Substitutions in a nanobody against a minor capsid protein

The target is a minor capsid protein from Bacillota.

Target sequence: MKIKVDIKLNPTAIKAIQDAMIKSLHLTMEAMKTEINNMQVVPKEIGNLEESAVVGAENNKGFLSYNTPYARKLYYHPEYNFRQDKNPNAQGRWLDPFIHGDKKDWLTKTYGILLKQNSGGVIK

Starting nanobody, numbered sequentially rather than by an antibody scheme: ELQLVESGGGLVQAGGSLTVSCAASGFAIEISIMGWSRQAPGKERELVAGISGLGNINYADTVKGRFTISRDNAKNTLYLQMNSLKPEDTAMYYCARIRTADTRKPEYLYWGQGTQVTVSG

In silico complex, binder last:
């Protein structure tokens, strides 16, 4: 004799977790963009590069992109002499600390905190 | 219920020191951009200090070298240590969640009810 146990997953709780993950990824990338701007590391004349930054969350990944024609050139040429009268820490490769460096842990921690806050109590 | 509750204000003689505190609830200050603003009667609100989630700090020129912003992430509490106080520092001091720590371009998201600091002499 076999006994079947009918266990129903709560589809509202599953949806809430999924929504919290996407929202938290987006909010993490917004936080990263804001921190980068506060570090004054983005090359700046009138702010076109800095203001071109777009963030979002797709396919369980956060993204940040710069949409000026110069973005790649300035990013991959840290040997350039960047003007520093607008952003005193202007440099190339200004995202590397977040990708591979000492600020990566801050991103992970930020996501974890936001996920708990946005989960409606499902994640503790 | 997002709340910012300031405390520690009072009457201080010129040249004195005072620390004001802000207890935050409903969000983590550790991942937030926080600041202290002040407003005296008939004056515009001034963002005097800001601290980002990464810990980047900015001060208005009017307080630089005299004021120190800090936080205790474990207590979810923001501080402003004010030294060498002047009568011109007399104002209501507000804890705020802000969009950027840059004191030149303040953009406030939330603020508390404030704590009064009065500098005599």
């Amino acid at each position: 004799m076999k006994i079947k146990v009918d266990i129903k997953l709560n589809p509202t709780a599953i949806k809430a977790i999924q929504d919290a993950m996407i929202k938290s990824l987006h909010l993490t990338m917004e936080a990263m963009k804001t921190e980068i701007n506060n570090m004054q590391v983005v090359p700046k004349e009138i702010g076109n590069l800095e203001e071109s930054a777009v963030v979002g969350a797709e396919n369980n990944k956060g993204f940040l992109s710069y949409n000026t024609p110069y973005a790649r050139k300035l990013y991959y040429h840290p040997e350039y002499n960047f003007r520093q009268d607008k952003n005193p820490n202007a440099q190339g490769r200004w995202l590397d600390p977040f990708i591979h460096g000492d600020k990566k842990d801050w991103l992970t921690k930020t996501y974890g905190i936001l996920l708990k806050q946005n989960s409606g109590g499902v994640i503790k | 219920e997002l709340q910012l509750v300031e405390s520690g204000g009072g009457l201080v003689q010129a040249g004195g020191s005072l620390t004001v505190s802000c207890a935050a609830s409903g969000f983590a200050i550790e991942i937030s951009i926080m600041g202290w603003s002040r407003q005296a009667p008939g004056k515009e609100r001034e963002l005097v200090a800001g601290i980002s989630g990464l810990g980047n700090i900015n001060y208005a020129d009017t307080v630089k070298g005299r004021f120190t912003i800090s936080r205790d992430n474990a207590k979810n509490t923001l501080y402003l240590q004010m030294n060498s106080l002047k009568p011109e520092d007399t104002a209501m001091y507000y804890c705020a969640r802000i969009r950027t720590a840059d004191t030149r371009k303040p953009e406030y998201l939330y603020w508390g009810q404030g704590t009064q600091v009065t500098v005599s002499g």

Every structure and every judgement of binding here comes from prediction, not measurement.

The first design carries p.Asn56Leu in the binder's CDR2, where Asn56 only grazes target Glu35, Asn38 and Met39. The predicted effect on binding is favorable. Leu56 packs against Asn38 and Met39, probably because a nonpolar side chain suits the methionine better than an amide does. This design becomes the baseline, the best so far, on which further substitutions are made.

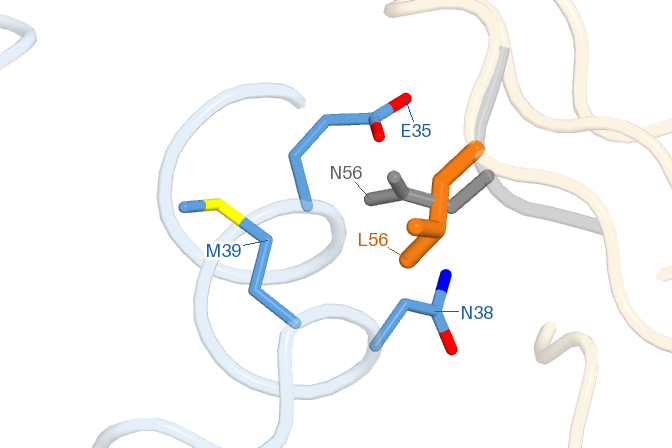
Binder p.Asn56Leu, with the old side chain in gray, the new one in orange, and target Glu35, Asn38 and Met39 in blue. Here and below, any dashes link polar atoms that lie close in one sampled model; a bond that most other predictions lack is treated as absent in the text.

The second design combines p.Leu54Tyr in CDR2 with p.Arg99Tyr in CDR3. Leu54 nestles against target Glu35, Phe98, Lys103 and Trp106, and its backbone hydrogen-bonds to Glu35, while Arg99 brushes target Thr34. Computationally, this binder compares very unfavorably with the baseline. No reliable bound arrangement emerges. Tyrosine may be too large for the leucine's site, although either substitution could be responsible.

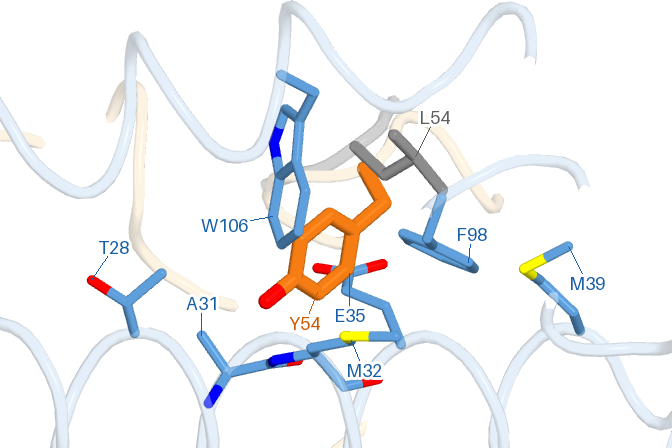
Binder p.Leu54Tyr, overlaid on the baseline pose, near target Glu35, Met39, Phe98 and Trp106.

The third design makes p.Ile33His in CDR1, where Ile33 lightly touches target Thr34, Glu35 and Asn38. With this substitution, the modelled complex seems far more loosely bound. The binder cannot be placed with confidence, which suggests that a broad, polar ring fits poorly against this target helix.

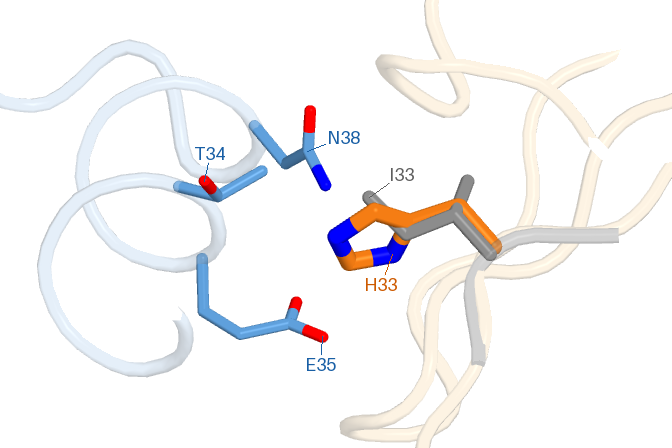
Binder p.Ile33His beside target Thr34, Glu35 and Asn38.

In the fourth design, p.Ser52Arg replaces a CDR2 serine that hydrogen-bonds to target Glu35. Carrying it, the nanobody is predicted to be a much weaker binder than the baseline. Its position on the target is uncertain. Arginine can pair with glutamate, but where a short serine already reaches the partner, there is probably no room for so long a side chain.

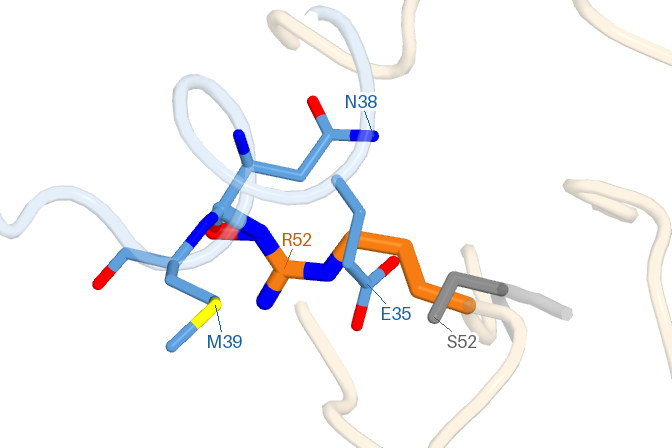
Binder p.Ser52Arg beside target Glu35, Asn38 and Met39.

The fifth design alters CDR1 with p.Ala28Leu and p.Ile31Phe. Ala28 skims target Ile113 and Gln117, while Ile31 rests on target Thr110, Ile113 and Leu114. According to the structural model, the pair greatly decreases binding. No dependable contacts can be assigned. Both replacements are hydrophobic, so added bulk at one or both positions is a likelier cause than polarity.

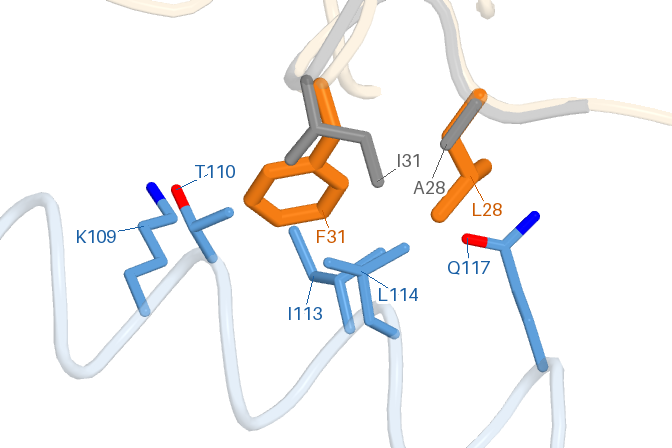
Binder p.Ala28Leu and p.Ile31Phe, overlaid on the baseline pose, near target Thr110, Ile113, Leu114 and Gln117.

The sixth design pairs p.Phe27His in CDR1 with p.Gly53Ile in CDR2. Phe27 just reaches target Gln117, and the Gly53 backbone hydrogen-bonds to target Glu35 and Trp106. The computed verdict is sharply reduced binding, with no well-defined complex. Glycine lets a backbone approach its partner closely, and a branched side chain may prevent that, though the histidine could also contribute.

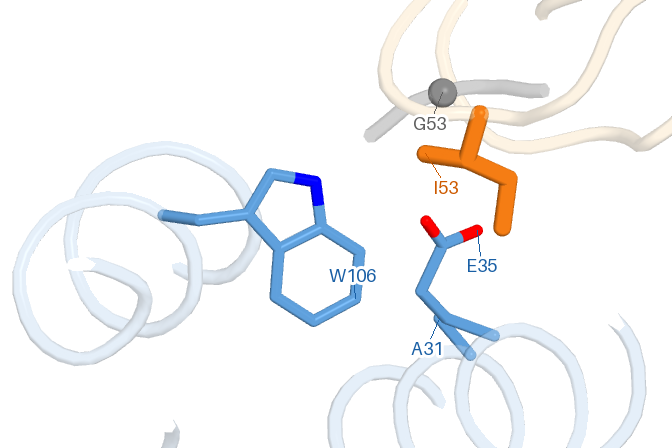
Binder p.Gly53Ile beside target Ala31, Glu35 and Trp106.

The seventh design carries p.Ile31Met and p.Leu54Val. Ile31 covers the target patch around Ile113, and Leu54 occupies the site beside target Phe98 and Trp106. The predicted effect on binding is strongly unfavorable, and the binder has no trustworthy placement. Methionine is more flexible than isoleucine and valine is shorter than leucine, so hydrophobic character without the matching shape appears insufficient.

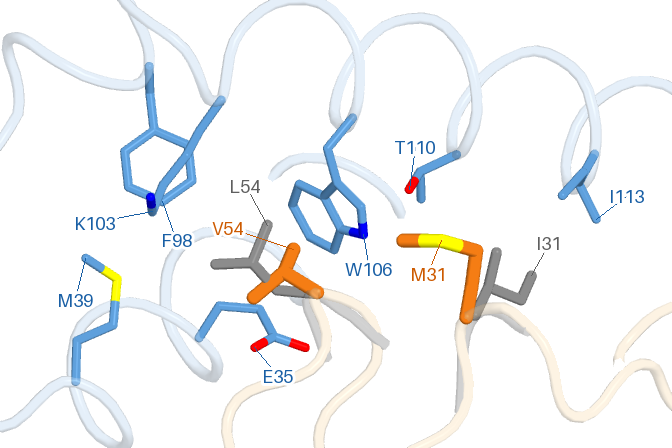
Binder p.Ile31Met and p.Leu54Val, overlaid on the baseline pose, near target Phe98, Trp106, Thr110 and Ile113.

The eighth design introduces p.Leu54Phe and p.Leu56Asn. The former leucine lies against target Glu35, Phe98, Lys103 and Trp106, the latter against target Asn38 and Met39. Computationally, this nanobody binds far less favorably than the baseline, and its contacts are unresolved. Asn56 is compatible with a defined interface in the starting design, so suspicion falls mainly on the bulky ring at position 54.

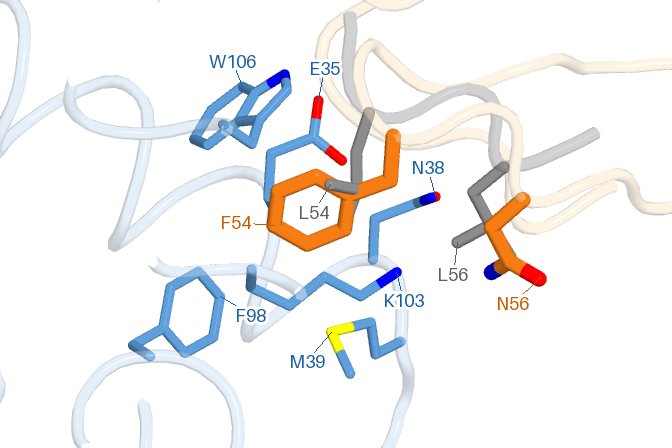
Binder p.Leu54Phe and p.Leu56Asn near target Glu35, Asn38, Met39, Phe98 and Trp106.

The ninth design changes neighbors in CDR1 through p.Ser32Tyr and p.Ile33Pro. Ser32 has no consistent contact with the target, and Ile33 grazes target Thr34, Glu35 and Asn38. With these substitutions, the modelled complex seems more tightly bound. Pro33 packs against Thr34, while Tyr32 brushes target Leu114. Elsewhere, binder Ser52 settles against target Asn38, binder Glu30 loses its packing with target Lys109 but keeps their salt bridge, and binder Lys105 approaches the similarly charged target Lys44. Proline may steady the loop in a suitable shape, but its effect cannot be separated from the tyrosine's. Both join Leu56 in the baseline.

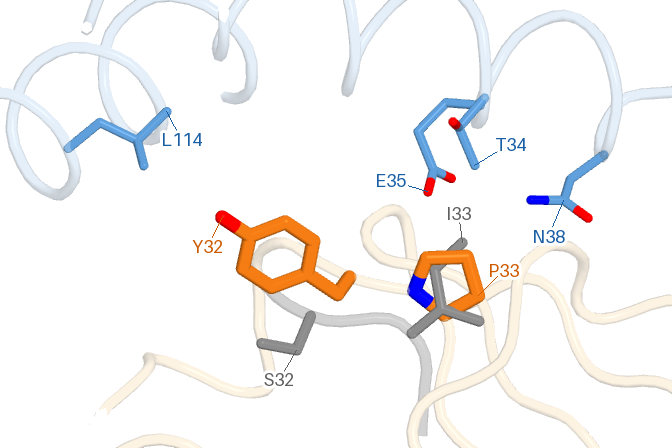
Binder p.Ser32Tyr and p.Ile33Pro near target Thr34, Glu35, Asn38 and Leu114.

The tenth design combines p.Glu30Asp in CDR1 with p.Asp102Ser in CDR3. Glu30 forms a salt bridge with target Lys109 and leans on target Ile113, while Asp102 skims target Asn38 and Gln40. Carrying the pair, the nanobody is expected to be a much weaker binder than the baseline. Asp30 keeps the salt bridge and gains a backbone hydrogen bond to target Trp106, but no longer packs against Ile113. Ser102 makes no lasting contact, binder Thr100 loses its hydrogen bond to Asn38, and binder Lys105 is no longer near target Lys44. The lost packing and hydrogen bond may outweigh the gains.

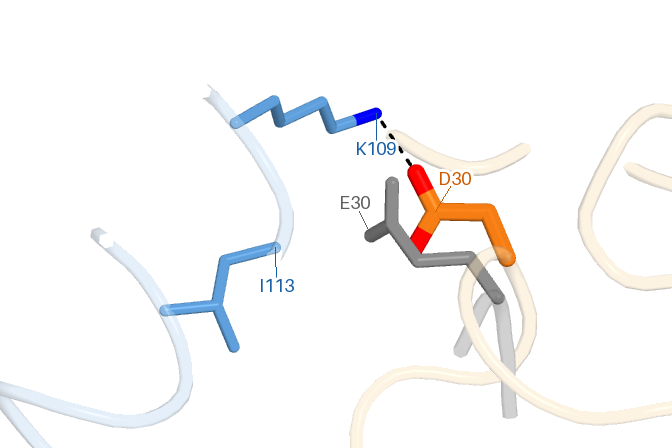
Binder p.Glu30Asp beside target Lys109 and Ile113.

The eleventh design makes p.Ser52Ala and p.Gly53Leu. Ser52 hydrogen-bonds to target Glu35 and rests against target Asn38, and the Gly53 backbone bonds to target Glu35 and Trp106. According to the structural model, the pair severely decreases binding, leaving no convincing arrangement. Alanine lacks the serine's hydroxyl and leucine may crowd the loop, so either could disrupt the bonding around Glu35.

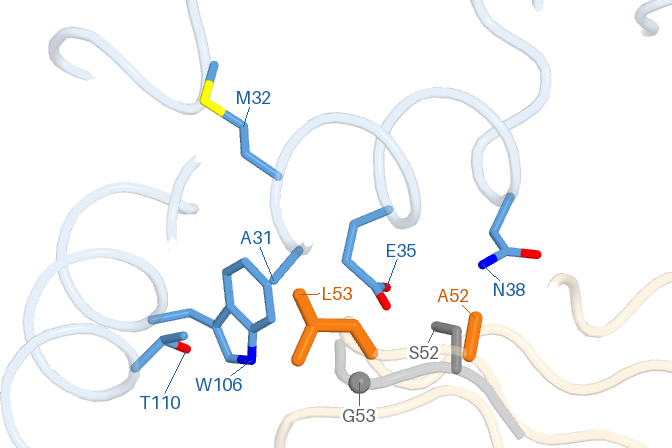
Binder p.Ser52Ala and p.Gly53Leu, overlaid on the baseline pose, near target Ala31, Glu35, Asn38 and Trp106.

The twelfth design carries p.Glu30Val and p.Leu54Asn. Glu30 engages target Lys109 and Ile113, and Leu54 sits against target Glu35, Phe98, Lys103 and Trp106. The computed verdict is greatly reduced binding. The new contacts are uncertain, but valine cannot form a salt bridge and asparagine brings a polar amide to a partly aromatic site. Either is a plausible cause.

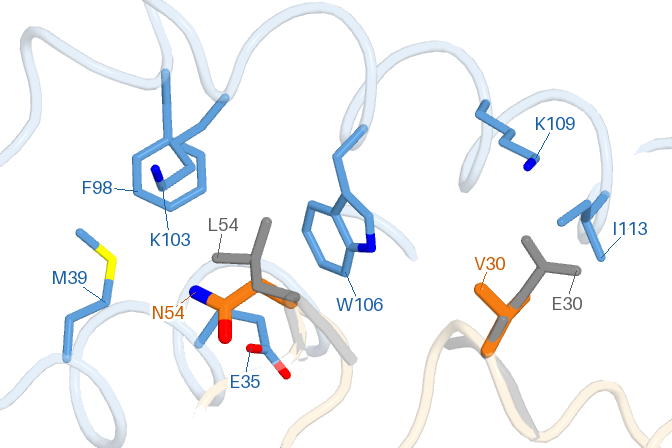
Binder p.Glu30Val and p.Leu54Asn, overlaid on the baseline pose, near target Phe98, Trp106, Lys109 and Ile113.

The thirteenth design joins p.Ile31Phe with p.Asp102Gln. Ile31 lies on target Thr110, Ile113 and Leu114, whereas Asp102 only brushes target Asn38 and Gln40. The predicted effect on binding is highly unfavorable, with no credible docked position. Phe31 has now fared poorly with different companions, suggesting that its ring does not fit this helical surface.

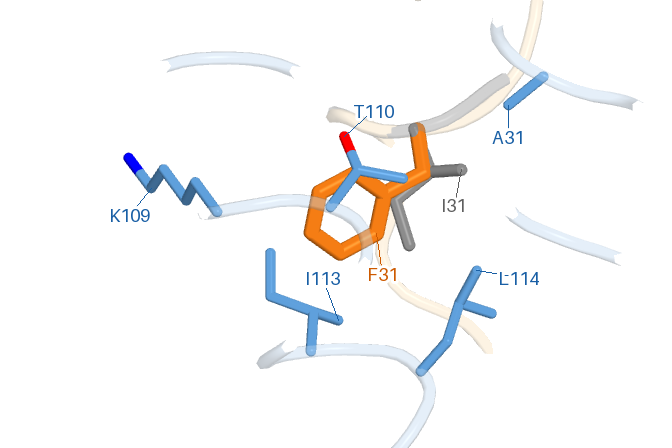
Binder p.Ile31Phe, overlaid on the baseline pose, near target Thr110, Ile113 and Leu114.

The fourteenth design pairs p.Ile31Met with p.Arg104Leu in CDR3. Ile31 covers the same patch, and Arg104 makes glancing contact with target Gln40. Computationally, the binder compares very unfavorably with the baseline and cannot be reliably positioned. Because Arg104 is peripheral, losing isoleucine's compact, branched shape is the likelier explanation, although Met31 is not tested alone.

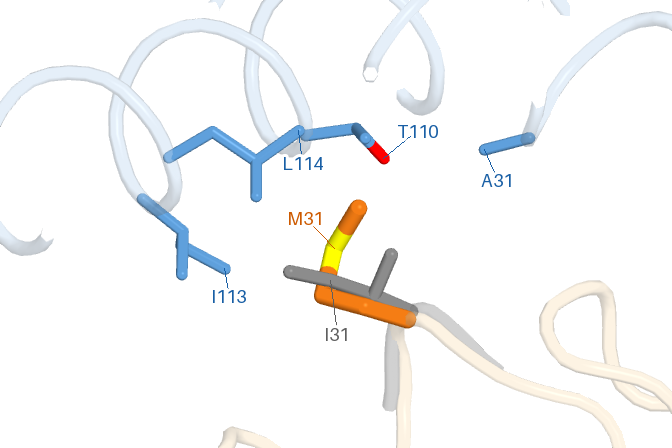
Binder p.Ile31Met, overlaid on the baseline pose, near target Ala31, Thr110, Ile113 and Leu114.

The fifteenth design introduces p.Pro33Tyr and p.Gly53His. Pro33 sits against target Thr34, and Gly53 makes backbone hydrogen bonds to target Glu35 and Trp106. With these substitutions, the modelled complex seems much more loosely bound, and its geometry is unclear. Each puts an aromatic ring where a small residue lies close to the target, so crowding is a reasonable inference.

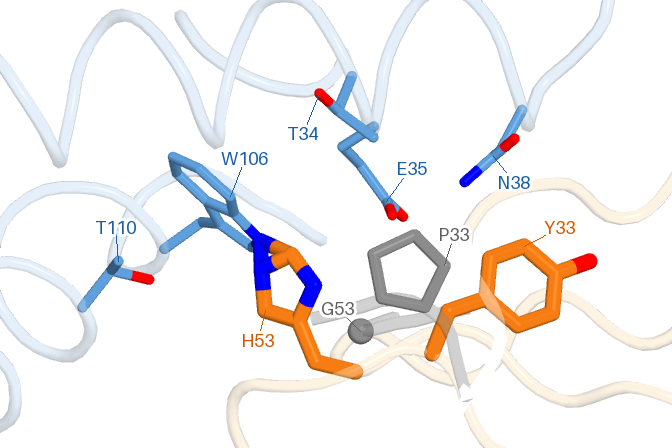
Binder p.Pro33Tyr and p.Gly53His near target Thr34, Glu35, Asn38 and Trp106.

The sixteenth design makes p.Glu30Tyr and, in CDR3, p.Lys105Tyr. Glu30 pairs with target Lys109 and packs against target Ile113, while Lys105 lies near the positive charge of target Lys44. Carrying both tyrosines, the nanobody is predicted to be a far weaker binder than the baseline. No clear interface results. Any relief of charge repulsion is probably outweighed by the lost salt bridge or the added bulk.

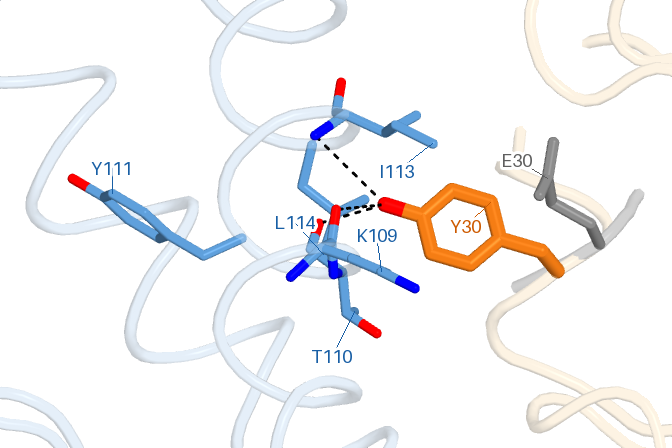
Binder p.Glu30Tyr, overlaid on the baseline pose, near target Lys109, Thr110 and Ile113.

The seventeenth design alters CDR3 with p.Arg99Lys and p.Ala101Ile. Arg99 grazes target Thr34, and the Ala101 backbone hydrogen-bonds to target Asn38. According to the structural model, the pair increases binding. Ile101 keeps the backbone bond and adds packing against Asn38, and the Lys99 backbone also bonds to that residue. Binder Ser52 gives up its packing with Asn38, and binder Lys105 is no longer close to target Lys44. A closer fit around Asn38 and less repulsion may both help, though neither substitution can be credited alone. Both enter the baseline.

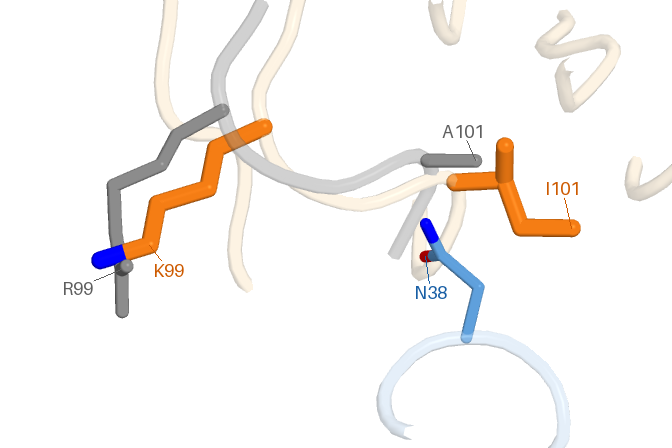
Binder p.Arg99Lys and p.Ala101Ile beside target Asn38.

This design is the best of the series, carrying p.Ser32Tyr, p.Ile33Pro, p.Asn56Leu, p.Arg99Lys and p.Ala101Ile. Its predicted binding is far better than that of the starting nanobody, and its interface is modelled with moderate confidence.

Final sequence: ELQLVESGGGLVQAGGSLTVSCAASGFAIEIYPMGWSRQAPGKERELVAGISGLGLINYADTVKGRFTISRDNAKNTLYLQMNSLKPEDTAMYYCARIKTIDTRKPEYLYWGQGTQVTVSG

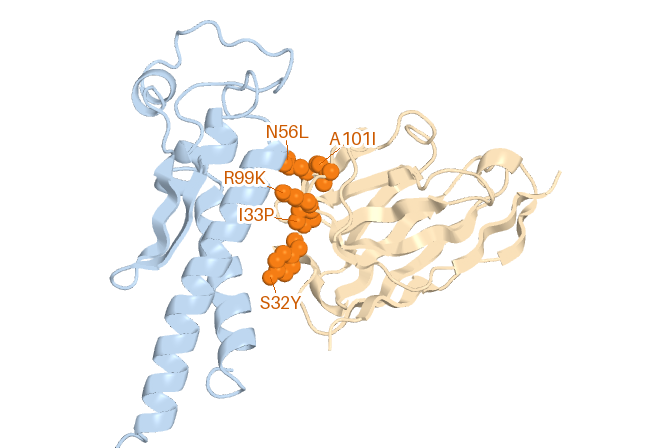
The whole final complex, with the target in pale blue, the binder in pale orange, and side chains that differ from the start as orange spheres.

Against this target, the predictions favor a binder that fits closely to the helices with small or aliphatic residues. In CDR2, they favor serine at 52 and glycine at 53 for hydrogen bonding around target Glu35, leucine at 54 against target Phe98 and Trp106, and leucine at 56 against target Asn38 and Met39. In CDR1, they favor glutamate at 30, which reaches both target Lys109 and Ile113, and isoleucine at 31 on target Thr110, Ile113 and Leu114. Proline at 33, accompanied by tyrosine at 32, suits the surface at target Thr34. In CDR3, Lys99, Thr100 and Ile101 supply hydrogen bonds to target Asn38, with the isoleucine adding packing.

The predictions disfavor arginine at binder position 52 and histidine at 33, each tested alone. Paired substitutions argue, less directly, against aromatic rings at 30, 31, 33 and 54, bulky side chains at 53, and a shorter or polar residue at 54. Even conservative replacements at 30, 31 and 54 appear only in designs with much poorer predicted binding. The favored course is to preserve the shapes of these closely fitted residues and add modest nonpolar packing where contact is light, around target Thr34, Asn38 and Met39.